Target: a methyl-accepting chemotaxis sensor protein from Bdellovibrionota.

Target sequence: MNVKKMLVASVLGLSFINVSAADCTKEQAKESVEKMCGLIASKGKGALAEIGKYRFCGSNYVWIQDKDVKMVLHPIKRRLNGKSLKANKDENGKALFVEFDKMAKSAAAGGWVDYVWAKPGAEKATPKVSYVKVCGGDLGWIAGAGVWK

Starting minibinder sequence: DEEQEELREMIEDDIREYTLVMREYKNDPEALRELYRKFRRVLIRKARRLYPRIRNRLLRQLRRNFLRILAQ

Backbone model:
Amino acid sequence: MNVKKMLVASVLGLSFINVSAADCTKEQAKESVEKMCGLIASKGKGALAEIGKYRFCGSNYVWIQDKDVKMVLHPIKRRLNGKSLKANKDENGKALFVEFDKMAKSAAAGGWVDYVWAKPGAEKATPKVSYVKVCGGDLGWIAGAGVWK
Amino acid sequence: DEEQEELREMIEDDIREYTLVMREYKNDPEALRELYRKFRRVLIRKARRLYPRIRNRLLRQLRRNFLRILAQ
């Protein structure tokens, strides 16, 4: 068995492993929001530590904003925490966090918002779609999670 | 001052993002090293207006994160 044959087998094995690293889906983002909303409903503010560590589909994350469009927890852009998000805009001028608030409040099931945001480690914002909903319990918190297109 | 603090916070966020990306390559040390070199160059550029003591501390933090991943 030559080295070339071993390399081909390794590549094929990596190809099957790539199924486990398959493209991130809107369904995964929605499931992640539902799971984190469930933690908020059961633990209230006590859920924040677990939400801050939670990741899906590699490095994708869930953020929490409050009913007044203030960041409660962004696990990546931590400088946003505790700040009003009303003035924040994406690179296309969209007031994304205001739109998240409106969409989440428009229906109990929440909804989807298109915007641009930088992937972790990237300098340029690229298209992202996020699911947002108002979580159960008394806090009125909105959870959001998305995938890059 | 206020400008220094805002820039420091932005770069600390960047370091968390770079570290997340680097962790995805823990099983590919050559790619991990190349990624670290790229992130270090970007950080140096972004941090050029930070006071040197703050900038050097942030560069050391990125290097420590990289070395910790590499040792796994």

All structures and binding effects described here were computed, and none were measured.

## Step 1: Glu17Ala

Glu17, in the binder's first helix, became alanine. The starting design had no reliable pose from which to read contacts. Computed binding went up sharply, and the mutation was kept. Ala17 rested against target Pro120, suggesting that a small side chain fitted where a long, charged one did not.

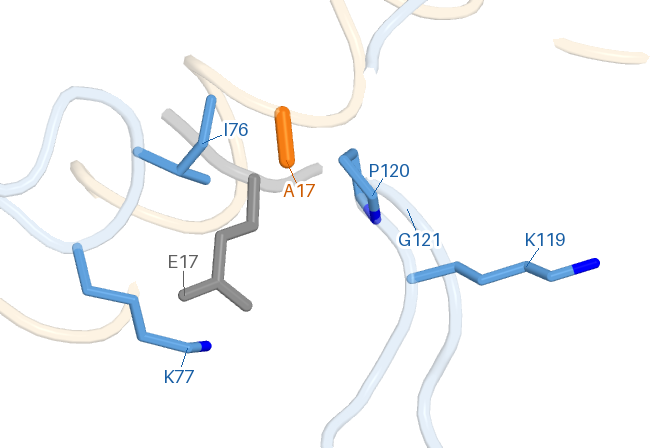
Glu17Ala near target Ile76, Pro120 and Gly121, with the old side chain gray, the new one orange and target residues blue. Throughout, dashed lines are the polar contacts of just the one model drawn; a bond that most other predictions lack is treated as absent in the text.

## Step 2: Leu20Phe and Tyr25Phe

Two helix 1 residues became phenylalanine: Leu20, which lay against target Arg55, and Tyr25, which grazed target Asn18 and Val19. The variant ranked far lower than the best design so far and could not be placed reliably. A ring at position 20 may have crowded the interface, though neither mutation was tested alone.

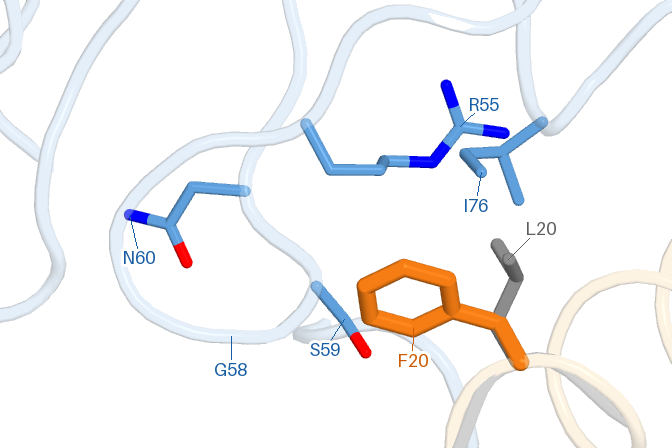
Leu20Phe overlaid on the earlier pose, with target Arg55, Ser59 and Ile76.

## Step 3: Met10Gln and Asp13Tyr

Binder Met10 had touched target Arg79. Binder Asp13 had contacted target Lys77, hydrogen-bonded to the backbone of Arg78 and Arg79, and formed a salt bridge with Arg79. With both replaced, predicted affinity was much lower, and no dependable pose emerged. Tyrosine probably could not reproduce the compact carboxylate's bonds, although Gln10 may have contributed.

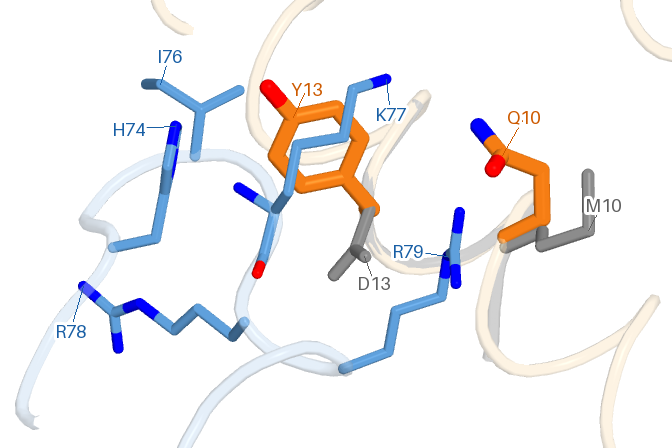
Asp13Tyr and Met10Gln overlaid on the earlier pose, with target Lys77, Arg78 and Arg79.

## Step 4: Met10Gln and Leu20Glu

Polar residues replaced binder Met10 and Leu20, which had leaned on target Arg79 and Arg55, respectively. Computed binding went down. In a shifted pose, Glu20 made a salt bridge with target Arg55 and a backbone hydrogen bond to target Ser59, while Gln10 hardly reached Arg79. Lost packing at position 10, or the shift, may have outweighed the new bonds.

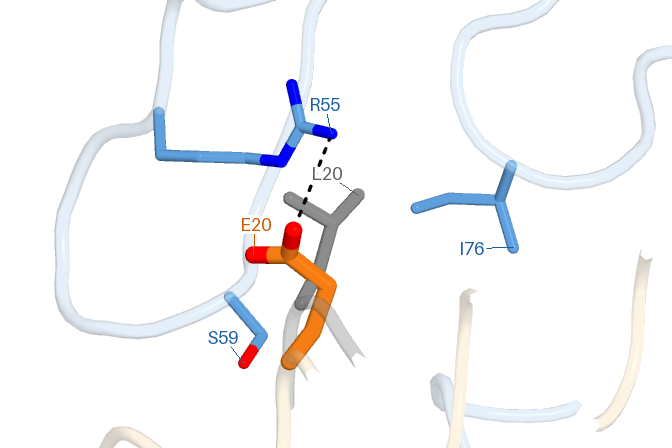
Leu20Glu with target Arg55, Ser59 and Ile76.

## Step 5: Val21Leu and Glu24Asn

In helix 1, Val21 had touched target Pro120, and Glu24 had hydrogen-bonded to target Ser59, including its backbone. The double mutant ranked far lower, and its placement was uncertain. Asparagine may have been too short to reach Ser59, or leucine too bulky beside Pro120.

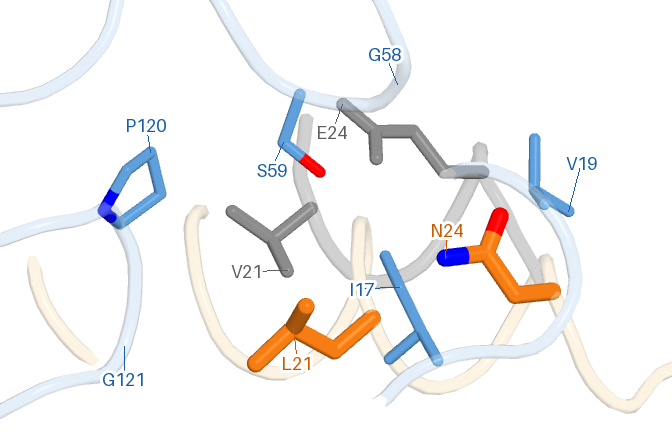
Val21Leu and Glu24Asn with target Gly58, Ser59 and Pro120.

## Step 6: Met10Asp

Binder Met10, which lay against target Arg79, became aspartate. Predicted affinity was essentially unchanged, so methionine stayed. Asp10 formed a salt bridge with Arg79, and binder Asp14 gained one with target Lys77. The charge pairing apparently only made up for the lost packing.

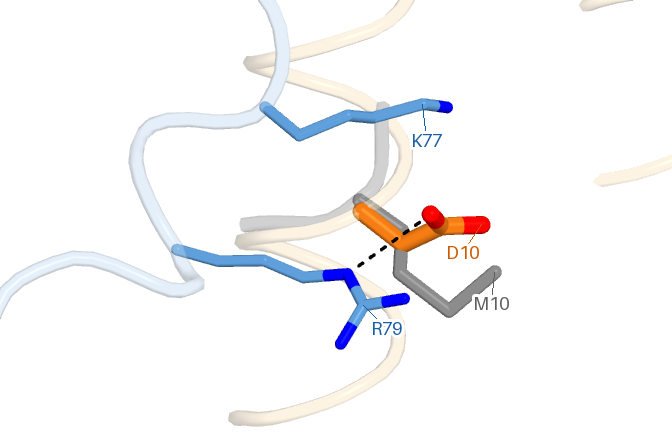
Met10Asp with target Lys77 and Arg79.

## Step 7: Glu34Met and Lys38Met

Methionines replaced Glu34 and Lys38 in binder helix 2, neither of which had touched the target consistently. The design ranked lower. Both methionines met target Val8, and Met34 also met target Lys4. Binder Tyr25 and Glu30 reached the same segment, but binder Phe39 and Val42 lost target Gly121 and Glu123, perhaps a poor trade.

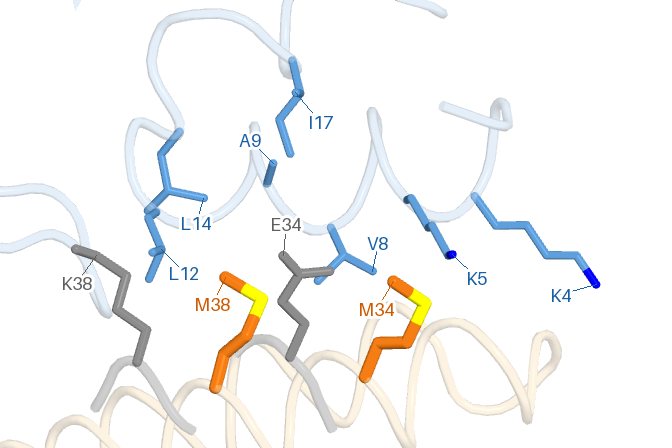
Glu34Met and Lys38Met with target residues including Lys4 and Val8.

## Step 8: Ala17Glu and Leu70Arg

Binder Ala17, against target Pro120, reverted to glutamate, while Leu70 in helix 3, with no lasting target contact, became arginine. Computed binding went down steeply, leaving no reliable pose. The resemblance to the starting design pointed to Glu17 as the likely cause.

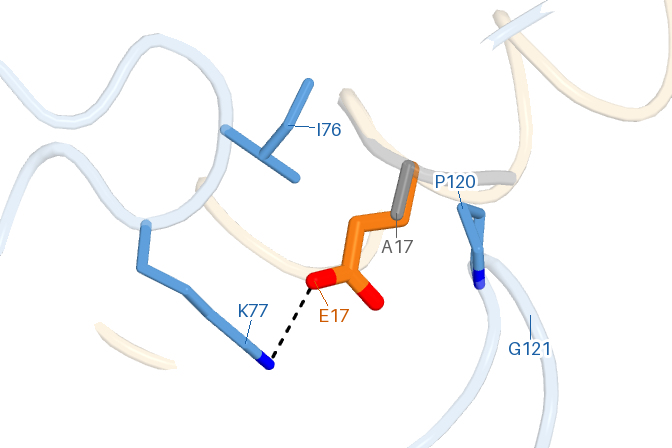
Ala17Glu with target Ile76, Lys77, Pro120 and Gly121.

## Step 9: Ala17Met and Leu35Trp

Larger residues replaced binder Ala17, beside target Pro120, and binder Leu35, which had no consistent target partner. Predicted affinity was far lower, and the complex was poorly defined. Even uncharged bulk may not have fitted at position 17, though tryptophan could also have disturbed the binder's fold.

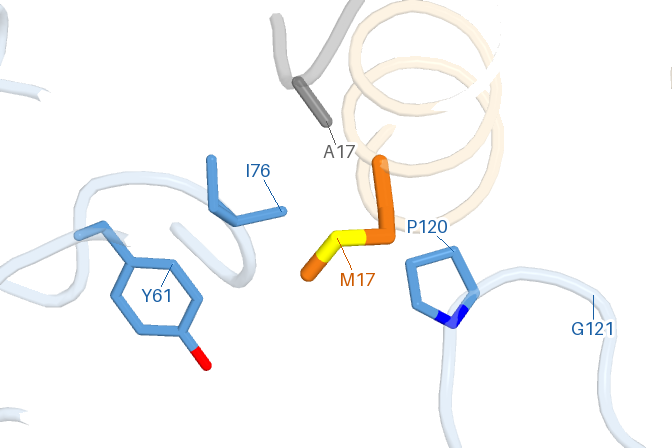
Ala17Met with target Tyr61, Ile76, Pro120 and Gly121.

## Step 10: Tyr25Phe and Val42His

Binder Tyr25 had brushed target Asn18 and Val19, and Val42 in helix 2 had rested on target Glu123. Mutating both gave a design that ranked much lower and lacked a trustworthy pose. These modest contacts did not readily explain so large a drop.

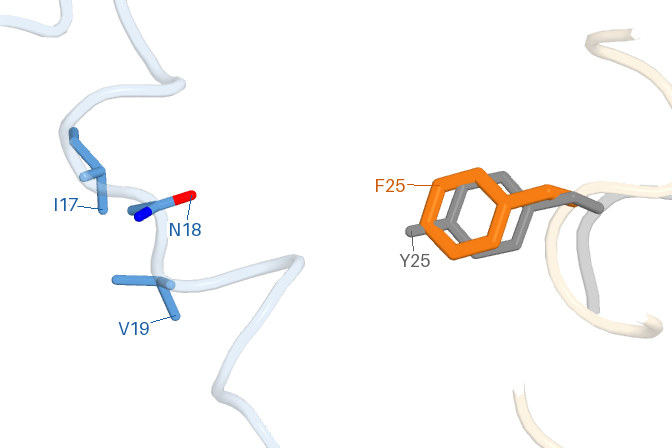
Tyr25Phe with target Ile17, Asn18 and Val19.

## Step 11: Arg16Leu and Tyr25Trp

Binder Arg16 had hydrogen-bonded to the backbone of target Ile76 and lain against target Arg78 despite their like charges. Binder Tyr25 had only skimmed target Asn18 and Val19. Computed binding held about level, and neither mutation was kept.

The pose moved, with Leu16 against Ile76 and Arg78 and Trp25 making no stable contact. Binder Asp13 gained packing with Arg78, while binder Val21 and Phe39 lost target Pro120 and Gly121. Relief of charge repulsion may have balanced the lost interactions.

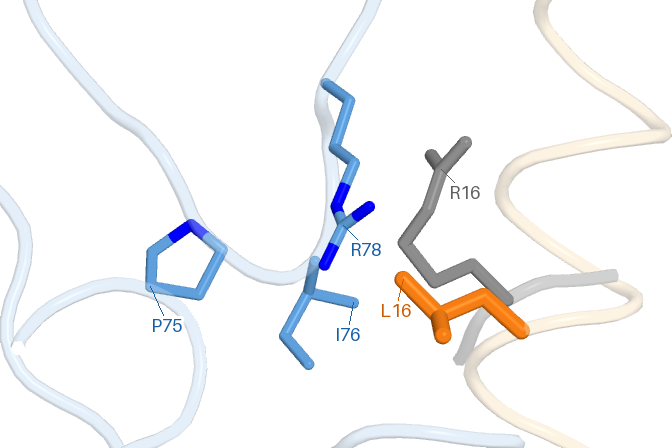
Arg16Leu with target Pro75, Ile76 and Arg78.

## Step 12: Glu9Trp and Met10Tyr

Aromatic residues replaced binder Glu9, in light contact with target Arg79 and Lys83, and binder Met10, also against Arg79. Predicted affinity was much lower, with no clear binding arrangement. Two large rings, and one less negative charge, probably suited this basic patch poorly.

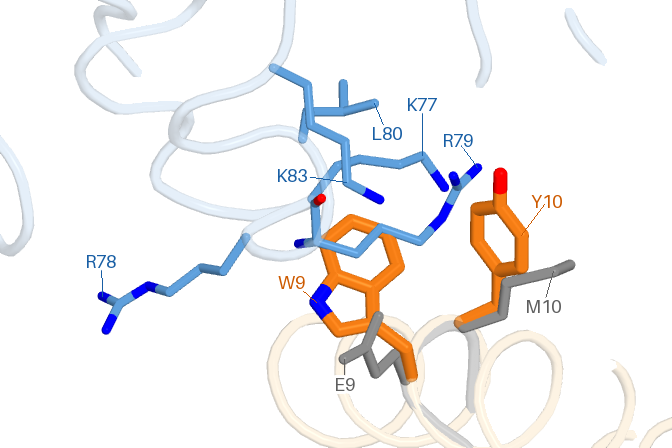
Glu9Trp and Met10Tyr overlaid on the earlier pose, with target Arg79 and Lys83.

## Step 13: Ala17Gly and Glu34Arg

Binder Ala17 lost the methyl group that touched target Pro120, and binder Glu34, without a regular target contact, reversed its charge. The variant ranked higher and became the best design so far.

Gly17 lightly touched target Ile76, Pro120 and Gly121, while Arg34 found no steady partner. Binder Asp14 gained a salt bridge with target Lys77 and binder Arg16 settled against Ile76, although binder Val21 lost Pro120. Glycine may have let the helix sit closer, but an indirect effect of Arg34 could not be excluded.

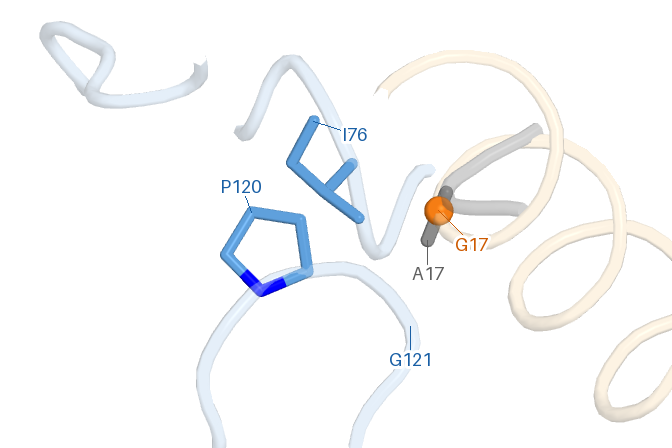
Ala17Gly with target Ile76, Pro120 and Gly121.

## Step 14: Leu20Glu and Phe39Tyr

Binder Leu20 had contacted target Arg55 and Ile76, and Phe39 in helix 2 had grazed target Gly121. Computed binding went up, and both mutations were carried forward.

Glu20 lay against target Arg55, Ser59, Ile76 and Pro120, with a salt bridge to Arg55 and a backbone hydrogen bond to Ser59. Tyr39 still only grazed Gly121. Binder Lys46 took over from Arg45 in pairing with target Glu123, binder Val42 left that residue, and binder Arg16 lost its hydrogen bond to Ile76. Pairing with Arg55 plausibly helped, but Leu20Glu had ranked lower alongside Met10Gln, so any benefit seemed to depend on the surrounding sequence.

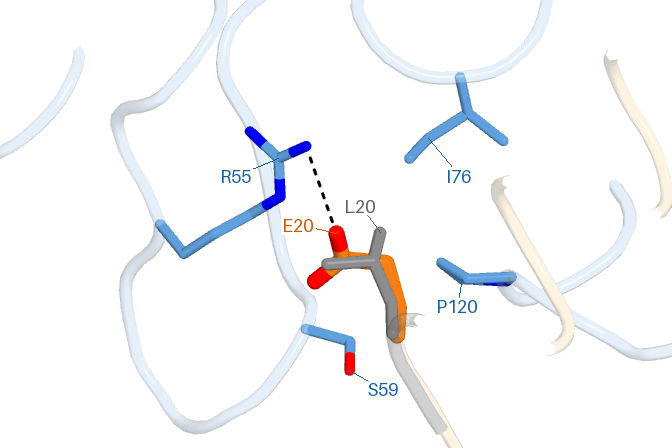
Leu20Glu with target Arg55, Ser59, Ile76 and Pro120.

## Step 15: Gly17Glu and Glu20Val

Binder Gly17, close to target Ile76, Pro120 and Gly121, became glutamate. Binder Glu20, bonded to target Arg55 and Ser59, became valine. The pair ranked far lower, without a credible pose. Crowding at position 17 probably returned, and valine could not form the salt bridge.

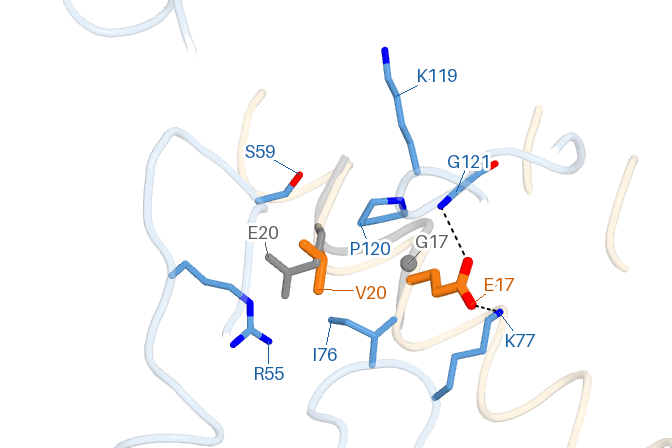
Gly17Glu and Glu20Val with target Arg55, Ser59, Ile76 and Pro120.

## Step 16: Asp14Thr and Arg16Met

In the best design so far, Asp14 just reached target Lys77, and Arg16 lay against target Arg78. After both mutations, predicted affinity was far lower. Thr14 had no consistent contact, Met16 touched target Ile76 and Arg78, and binder Glu20 lost its packing against target Ser59. Since leucine had been tolerated at position 16, removing the acid near Lys77 was a possible cause, though the contacts hardly explained the size of the fall.

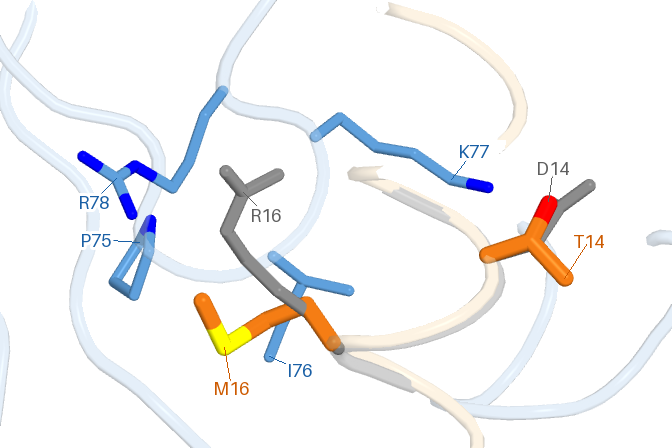
Asp14Thr and Arg16Met with target Ile76, Lys77 and Arg78.

## Step 17: Gly17Glu and Glu20Asp

Glutamate replaced binder Gly17 beside target Pro120, while binder Glu20, the partner of target Arg55 and Ser59, was shortened to aspartate. Computed binding went down sharply, and the binder could not be positioned reliably. Keeping an acid at position 20 did not rescue Glu17, although aspartate's shorter reach may also have mattered.

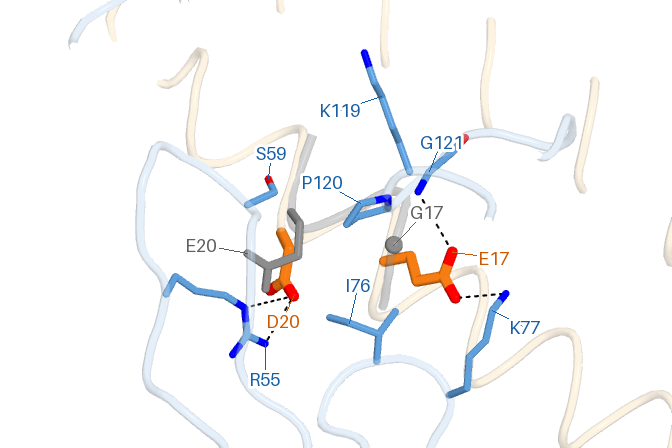
Gly17Glu and Glu20Asp with target Arg55, Ser59, Ile76 and Pro120.

## The resulting design

The best design overall came from step 14. It carried Glu17Gly, Leu20Glu, Glu34Arg and Phe39Tyr, ranked far higher than the start, and had a confidently predicted interface.

Final sequence: DEEQEELREMIEDDIRGYTEVMREYKNDPEALRRLYRKYRRVLIRKARRLYPRIRNRLLRQLRRNFLRILAQ

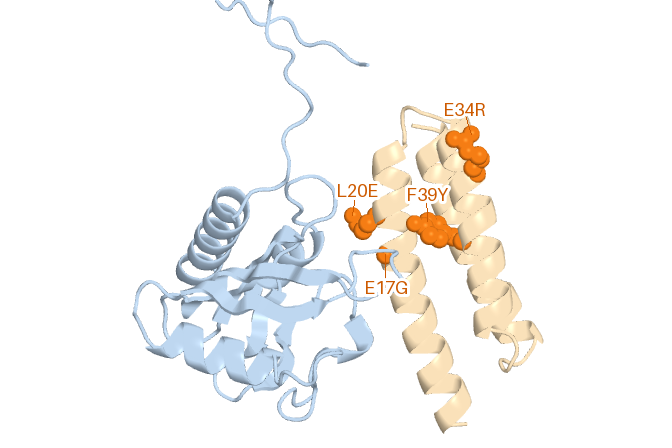
The whole final complex, with the target pale blue, the binder pale orange and side chains that differ from the start as orange spheres.

## What the predictions favored

Binder helix 1 carried most of the interface, presenting acids to a largely basic site. The clearest preference was for glycine or alanine at position 17, facing target Pro120. Around it, the favored design used Asp13 to bond to the backbone of target Arg78 and Arg79, Glu20 to pair with target Arg55, and Glu24 to bond to target Ser59. Binder Glu9 and Met10 lay against target Arg79, where Asp10 served about equally well. Binder Arg16, Tyr18 and Lys46 met target Arg78, Gly121 and Glu123, respectively.

The predictions disfavored long side chains at binder position 17, especially glutamate. With less certainty, because the mutations came in pairs, they also argued against aromatic residues at positions 9, 10, 13 and 20, glutamine at 10, phenylalanine at 25, and removing the acids at 13, 14 and 24.